# Side-chain changes in a minibinder against the ribonuclease P protein

The binder covers a stretch of β-sheet and adjoining loops on the ribonuclease P protein component from Desulfobacterales, a surface where hydrophobic side chains lie among lysines and arginines.

Target sequence: MRRTFTKTDRLRKSQEFKALSKKGKRHFSKLFIIICQKNNASRSRLGITVSKKVGKAVTRNRIKRIIRNFFRLNRHFLKESLDINVIARKASGEAEATAMCNQLEEWIKKVSDTRQE

Starting binder, 71 residues: QPITEEEVLRRLKEKGLDTPNNIEMAITFVRYMKAGREEEFYEWFEKYAEEEGMTLKQFDEFLDFIDDVMQ

Folding the sequences together gives this model.
């Protein structure tokens, strides 16, 4: 089981984000919008979108670290290789780490119990 | 005071966001919030956004509006 998060684990190009936004399965919660789609690669890839509306750079970087750490620790629950974009909503800027992790756990449970088509 | 359907619709109009979809979503949001069922709103919203073919820009704009209203 991989315990690190590398550059190959990331969505990087604007075109990849755009394609995911058009065709991806959407999950909504108070703190996040999560869009995902099965990919043809050998591993899941994570993109994180935290705009300035969420907070100052320190806050935005904290949110990114929490999401990356969650993905690193929990990717083994994914039955398929997915492209994933986690979009932080404004409320995440004042959320406790536990609340963020709980909402990410709810998403991973849903996607792990349901085959992506 | 919890926001009312009338107030949320007034604010939609003020921001030029009073499209039919945004009106339906805003009224639905208020009803779920008044019932203490916020998580069920997001389950409804997921289905609604898919069925209506909403773009990322459209649902992000609406959710930003709701975030502003709840401040």
């Amino acid at each position: 089981m991989r315990r690190t998060f590398t550059k190959t684990d990331r969505l990087r190009k604007s075109q990849e984000f755009k394609a995911l936004s058009k065709k991806g399965k959407r999950h909504f919660s108070k703190l996040f919008i999560i869009i995902c789609q099965k990919n043809n690669a050998s591993r899941s890839r994570l993109g994180i979108t935290v705009s300035k509306k969420v907070g100052k750079a320190v806050t935005r970087n904290r949110i990114k670290r929490i999401i990356r750490n969650f993905f690193r620790l929990n990717r083994h629950f994914l039955k398929e290789s997915l492209d994933i974009n986690v979009i932080a909503r404004k409320a995440s800027g004042e959320a406790e780490a536990t609340a963020m992790c709980n909402q990410l756990e709810e998403w991973i449970k849903k996607v792990s119990d349901t085959r992506q088509e | 005071q919890p926001i009312t359907e009338e107030e949320v619709l007034r604010r939609l109009k003020e921001k030029g966001l009073d499209t039919p979809n945004n009106i339906e979503m805003a009224i639905t949001f208020v009803r779920y919030m008044k019932a203490g069922r916020e998580e069920e709103f997001y389950e409804w919203f997921e289905k609604y956004a898919e069925e209506e073919g909403m773009t990322l820009k459209q649902f992000d704009e609406f959710l930003d509006f709701i975030d502003d209203v709840m401040q």

The binder meets this surface mainly through helices 3 and 4. All structures are model-generated, and every effect on binding is predicted from them, not measured. Each trial alters the incumbent, the best design so far, and its changes carry forward only if they improve on it.

## Trial 1: methionine 54 to glutamate, phenylalanine 59 to arginine

The binder's loop residue Met54 makes a backbone hydrogen bond to target Arg26, while Phe59 in helix 4 rests against target Arg26, Phe28 and Ile33. Together, the changes greatly weaken predicted binding. No reliable pose emerges, plausibly because arginine brings charge into a hydrophobic contact, though neither change is tested alone.

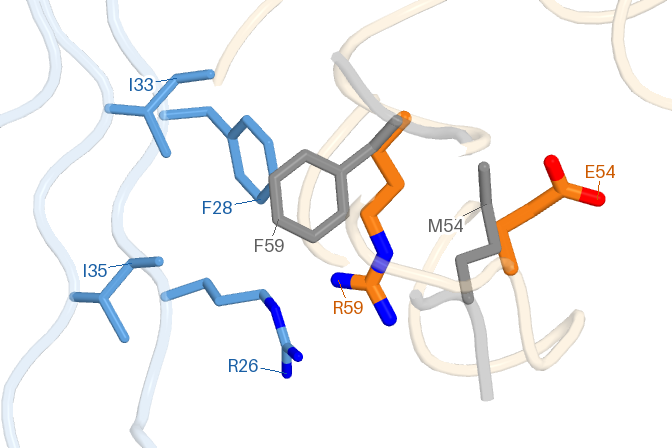
Phenylalanine 59 to arginine and methionine 54 to glutamate (old side chains gray, new orange), with target Arg26, Phe28, Ile33 and Ile35 (blue). Each close-up shows one of several predicted models, with close polar atoms joined by dashes; a bond that most other predictions lack is treated as absent in the text.

## Trial 2: glutamate 46 to aspartate

Glu46 in helix 3 lies against target Arg26 and Phe28 and forms a salt bridge with target Lys110. Set against the incumbent, the variant is a weaker predicted binder. Its placement is uncertain; aspartate keeps the charge but may lack the reach.

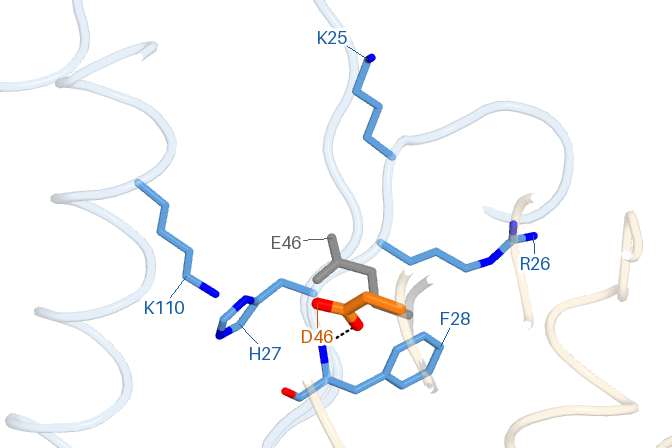
Glutamate 46 to aspartate, with target Arg26, Phe28 and Lys110.

## Trial 3: glutamate 39 to lysine, aspartate 60 to glutamine

Glu39 in helix 3 has no stable target contact, and Asp60 in helix 4 pairs with target Lys53. The variant likely wins on predicted binding and becomes the incumbent. Lys39 forms a salt bridge with target Glu106, while Gln60 only grazes target Ile33 and Ile87. The new charge pair may help, but the two contributions cannot be separated.

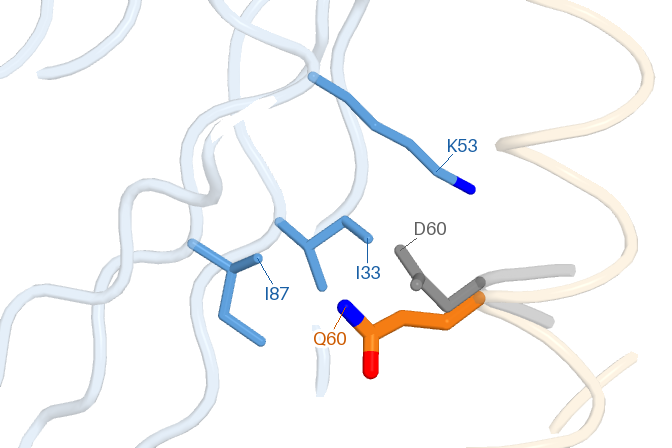
Aspartate 60 to glutamine, with target Ile33, Lys53 and Ile87.

## Trial 4: phenylalanine 45 to tyrosine, leucine 56 to methionine

Phe45 in helix 3 contacts target Phe28, and Leu56 in helix 4 contacts target Ser21. Predicted affinity falls relative to the incumbent. Both contacts persist, and Met56 also reaches target Ile35 and Ile87, so the contacts do not readily explain the loss.

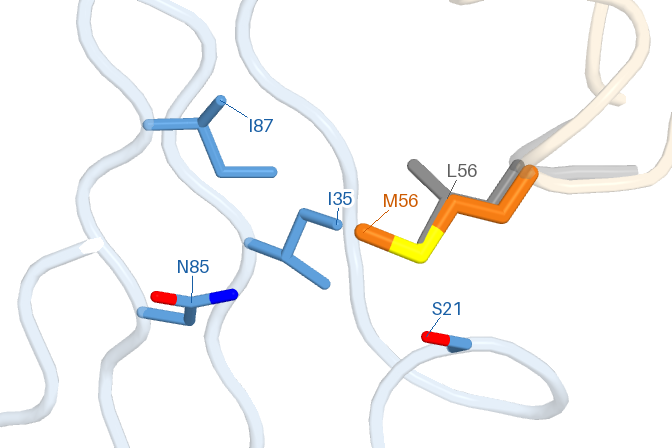
Leucine 56 to methionine, with target Ser21, Ile35 and Ile87.

## Trial 5: tyrosine 42 to glycine

Tyr42 in helix 3 spans target Phe28, Ser29, Lys30 and Arg89, hydrogen-bonding to the last. The change sharply weakens modelled binding. Gly42 merely brushes target Phe28, suggesting that the ring's broad packing and the hydrogen bond matter. Glycine may also loosen the helix.

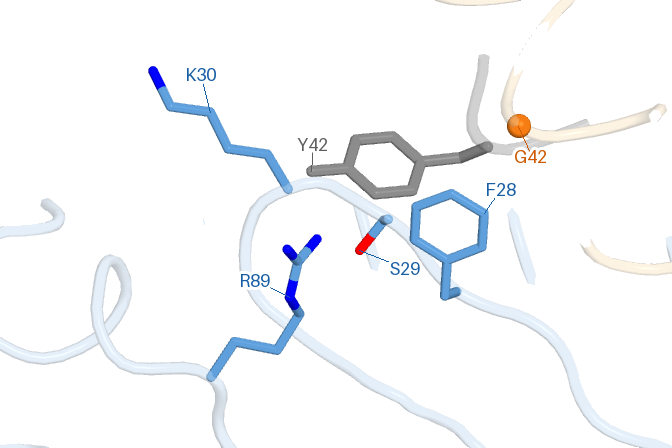
Tyrosine 42 to glycine, with target Phe28, Ser29, Lys30 and Arg89.

## Trial 6: leucine 63 to methionine, aspartate 67 to glutamate

In helix 4, Leu63 sits against target Phe28, Ile33 and Arg89, while Asp67 pairs with that arginine and touches target Lys90. The variant is a far weaker predicted binder than the incumbent. It cannot be placed reliably. Both changes preserve chemical character, so shape or length probably matters at one or both positions.

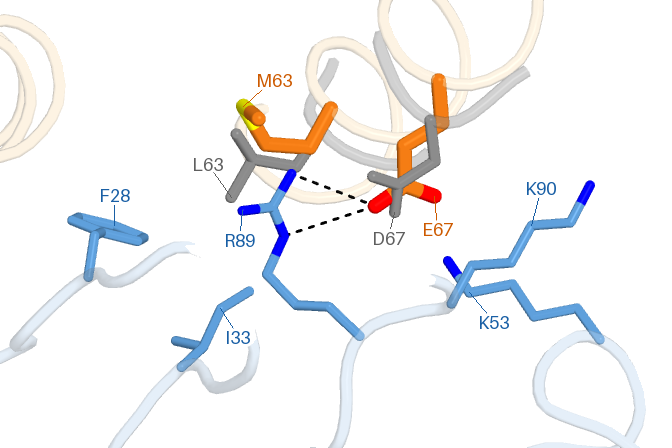
Leucine 63 to methionine and aspartate 67 to glutamate, with target Phe28, Ile33, Arg89 and Lys90.

## Trial 7: glutamate 38 to glycine, phenylalanine 45 to aspartate

In helix 3, Glu38 lightly touches target Lys30, and Phe45 meets target Phe28. The pair likely loses on computed binding, by a wide margin. No dependable pose results. A carboxylate beside the target's ring, a more flexible helix, or both could be responsible.

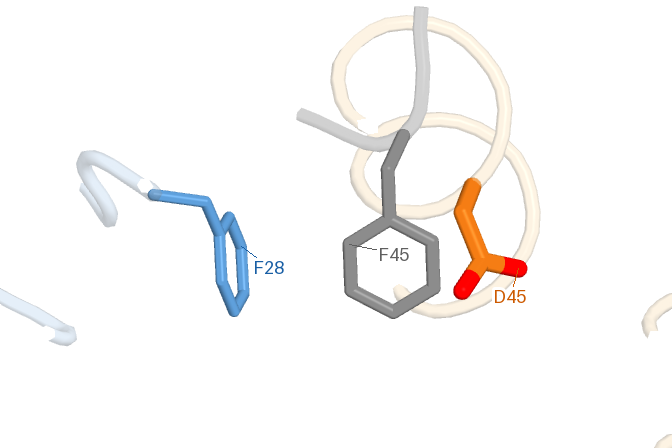
Phenylalanine 45 to aspartate, with target Phe28.

## Trial 8: methionine 54 to arginine

Met54 contacts the target through its backbone hydrogen bond to Arg26. Predicted affinity rises, and Arg54 joins the incumbent. The bond persists. Elsewhere, binder Glu38 pairs with target Lys30 and binder Leu56 reaches target Ile35, while binder Phe59 loses some packing. Arginine itself adds no contact, so its benefit may be indirect.

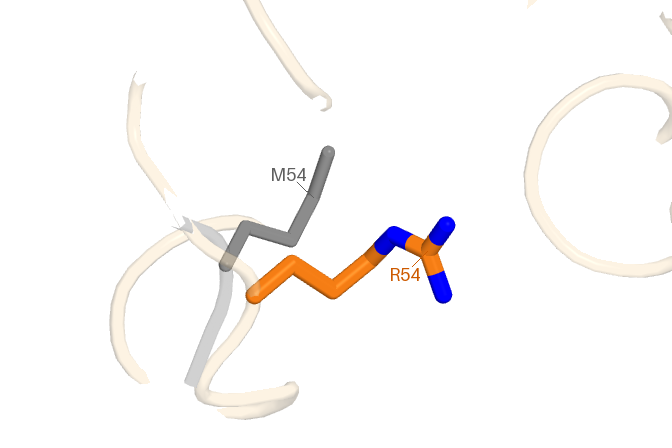
Methionine 54 to arginine, with no target residue near enough to draw.

## Trial 9: methionine 70 to glutamine

Met70, near the end of helix 4, makes no consistent target contact. The change leaves predicted binding essentially unchanged and is not kept. Gln70 just skims target Lys30, consistent with a peripheral position.

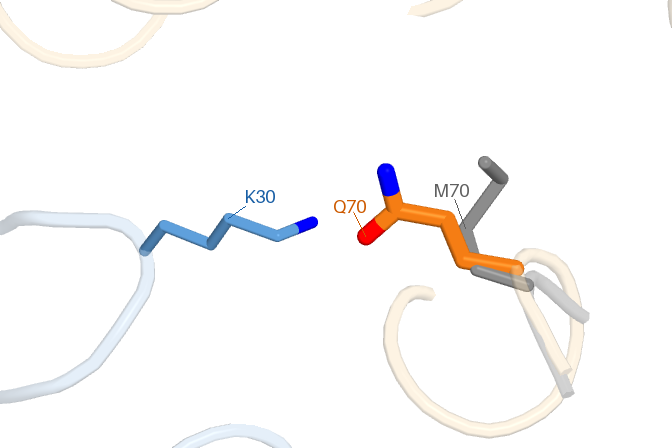
Methionine 70 to glutamine, with target Lys30.

## Trial 10: glutamate 46 to leucine, arginine 54 to histidine

Glu46 lies along target Arg26, His27 and Phe28 and pairs with target Lys110; binder Arg54 holds the backbone bond to target Arg26. The variant is a much weaker binder in the prediction. Its pose is unresolved. Leucine cannot form a salt bridge, a likely cost, although histidine may contribute.

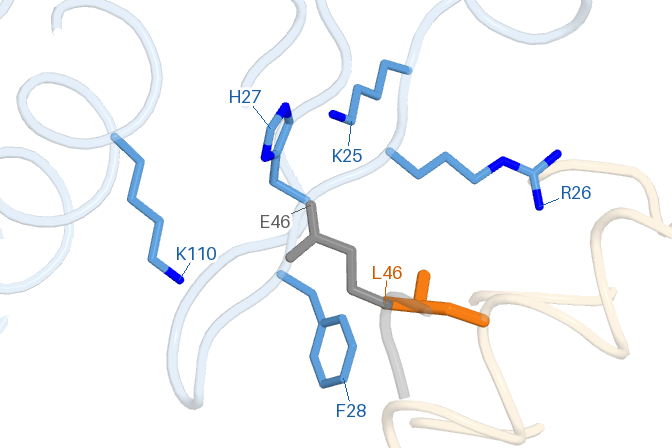
Glutamate 46 to leucine, with target Arg26, His27, Phe28 and Lys110.

## Trial 11: tyrosine 42 to glutamate, aspartate 64 to valine

Tyr42 covers target Phe28, Ser29, Lys30 and Arg89, and Asp64 in helix 4 pairs with target Lys53. Against the incumbent, the variant likely loses heavily on predicted binding. It has no trustworthy pose. Removing either the aromatic ring or the salt bridge could account for this.

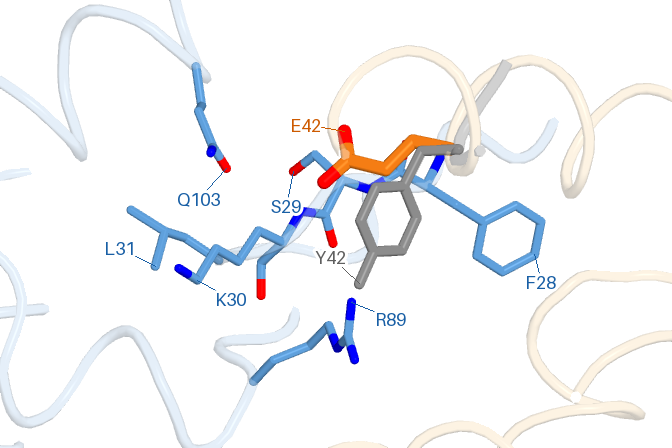
Tyrosine 42 to glutamate, overlaid on the incumbent's pose, with target Phe28, Ser29, Lys30 and Arg89.

## Trial 12: phenylalanine 45 to valine

The ring of binder Phe45 leans on target Phe28. With valine, expected affinity falls. Val45 still touches that residue, but a small β-branched side chain probably covers it less well and is less suited to a helix.

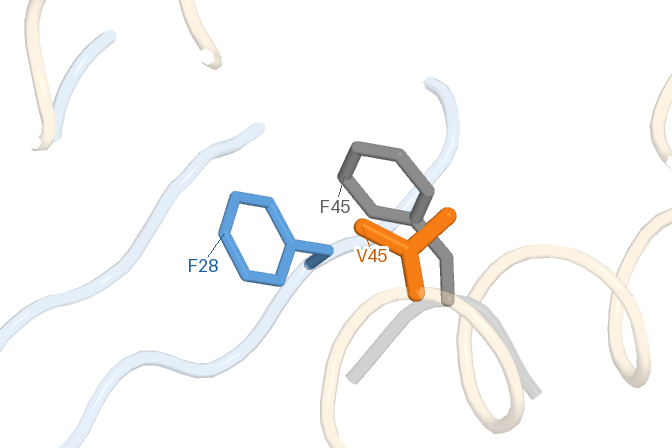
Phenylalanine 45 to valine, with target Phe28.

## Trial 13: phenylalanine 45 to tyrosine

This change, now made alone, adds a hydroxyl to the binder ring facing target Phe28. It greatly weakens predicted binding. Tyr45 keeps the contact, but the losses include binder Ala49 against target Phe28 and the salt bridge from binder Asp68 to target Lys90. The hydroxyl may be hard to accommodate without shifting the interface.

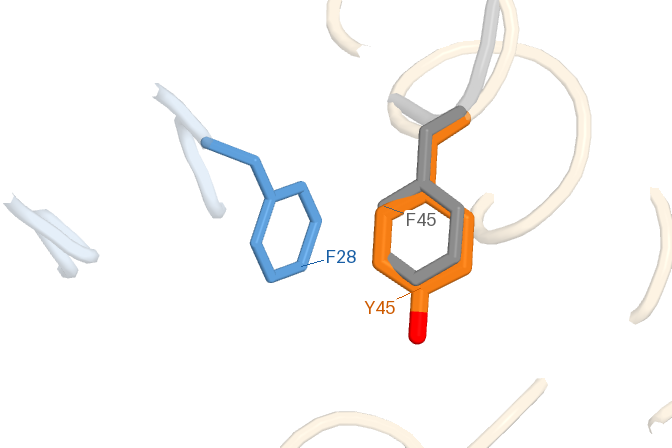
Phenylalanine 45 to tyrosine, with target Phe28.

## Trial 14: tyrosine 42 to aspartate

Tyr42 links target Phe28, Ser29 and Lys30 with target Arg89. The variant is a far weaker modelled binder than the incumbent. Asp42 retains only target Phe28, suggesting that negative charge cannot replace the ring's bulk and reach, even near basic residues.

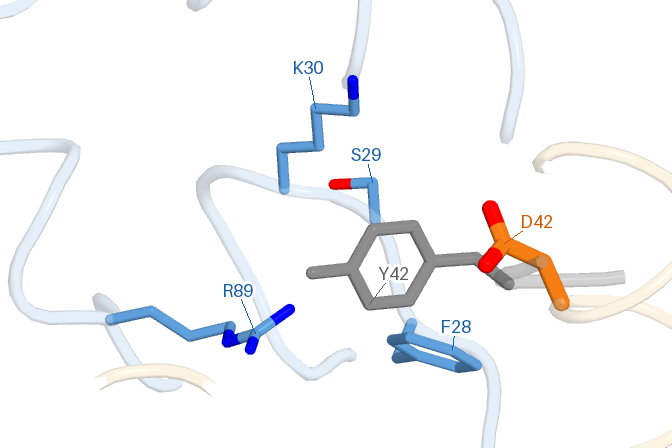
Tyrosine 42 to aspartate, with target Phe28, Ser29, Lys30 and Arg89.

## Trial 15: alanine 49 to valine

Ala49 in helix 3 touches target Phe28. Valine likely wins on predicted binding and is carried forward. Val49 contacts the same ring, and binder Phe59 regains target Arg26, although some contacts lapse, including the backbone bond of binder Arg54. The larger hydrophobic side chain probably fills space beside the ring.

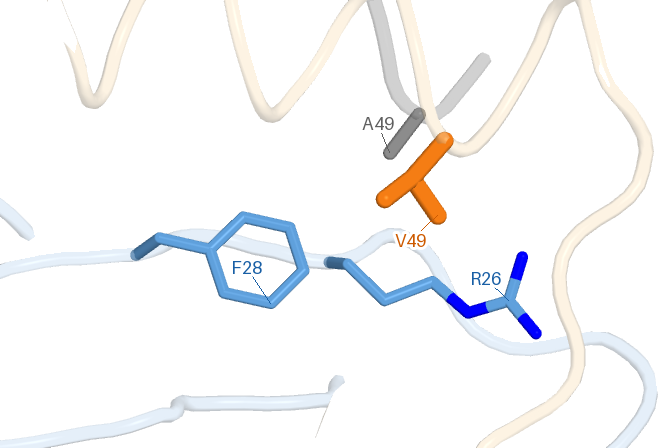
Alanine 49 to valine, with target Arg26 and Phe28.

## Trial 16: glutamate 7 to arginine

Glu7 in helix 1 has no lasting contact with the target. Computed affinity stays about level, and the incumbent stands. Arg7 also finds no steady partner, which probably explains why charge reversal is tolerated.

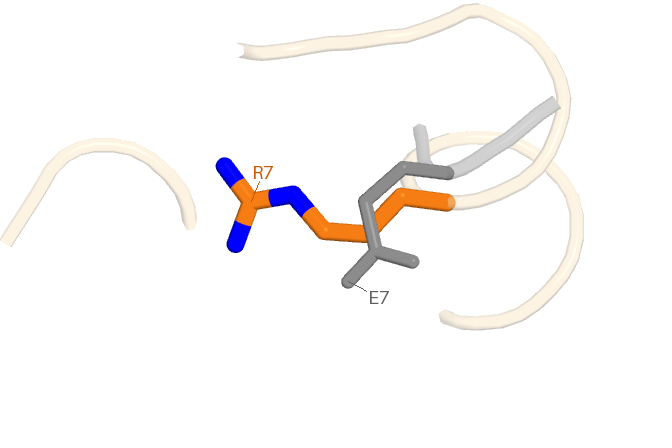
Glutamate 7 to arginine, with no target residue near enough to draw.

## Trial 17: glutamate 46 to aspartate

In the present incumbent, Glu46 pairs with target Lys25 and Lys110 and rests on target Arg26 and Phe28. Shortening it strongly weakens predicted binding. On the target, Asp46 keeps Lys110 and hydrogen-bonds to His27 and the Phe28 backbone, but gives up Lys25 and the earlier packing. The new bonds apparently do not compensate for the lost reach.

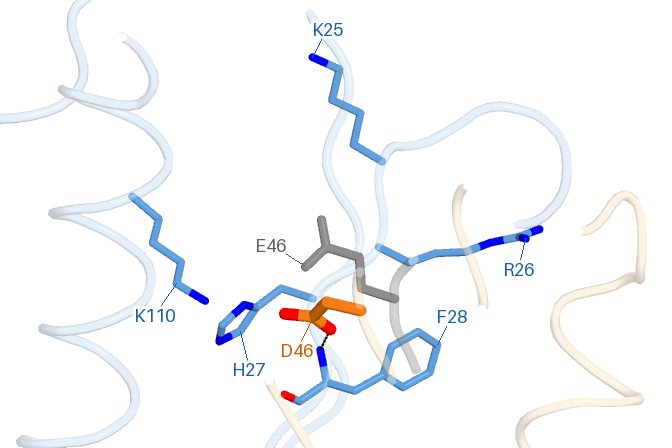
Glutamate 46 to aspartate, with target Lys25, His27, Phe28 and Lys110.

## Trial 18: phenylalanine 45 to glycine, leucine 56 to tryptophan

Binder Phe45 and Leu56 contact target Phe28 and Ser21, respectively. The variant is predicted to be a much weaker binder. Gly45 scarcely reaches target Phe28, while Trp56 lies against target Ser21 and Arg26 and hydrogen-bonds to the serine's backbone. Losing the phenyl ring probably outweighs these additions, though tryptophan's own effect is unknown.

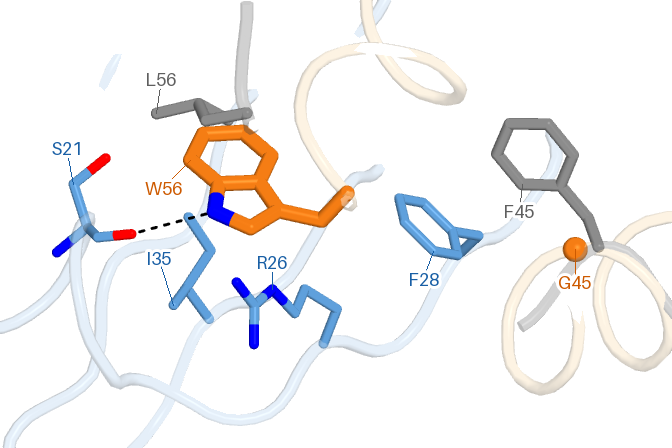
Phenylalanine 45 to glycine and leucine 56 to tryptophan, with target Ser21, Arg26 and Phe28.

## The final design

The best design is that of trial 15, which carries Lys39, Val49, Arg54 and Gln60 and is predicted to bind far better than the start.

Final sequence: QPITEEEVLRRLKEKGLDTPNNIEMAITFVRYMKAGREKEFYEWFEKYVEEEGRTLKQFQEFLDFIDDVMQ

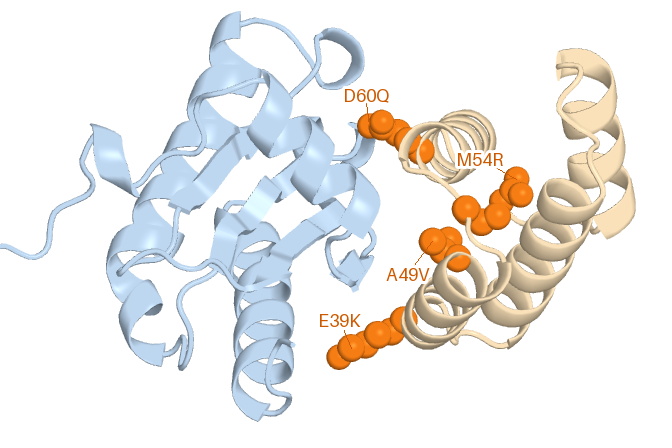
The final complex, with the target pale blue, the binder pale orange and side chains that differ from the start as orange spheres.

## What the target wants from a binder

The predictions favor a hydrophobic cluster around target Phe28, built from binder Tyr42, Phe45, Val49, Phe59 and Leu63. Single changes support tyrosine at 42, phenylalanine at 45 and valine over alanine at 49. The evidence for 59 and 63 comes only from paired changes.

Around this cluster, they favor complementary charges, most clearly a glutamate at 46, long enough to reach target Lys25 and Lys110. Binder Asp64, Asp67 and Asp68 meet target Lys53, Arg89 and Lys90, and binder Lys39 meets target Glu106. Arginine is preferred to methionine at 54, for unclear reasons.

The models disfavor glycine or acidic residues at 42 and 45, valine or tyrosine at 45, and a shorter acid at 46, even when new contacts appear elsewhere.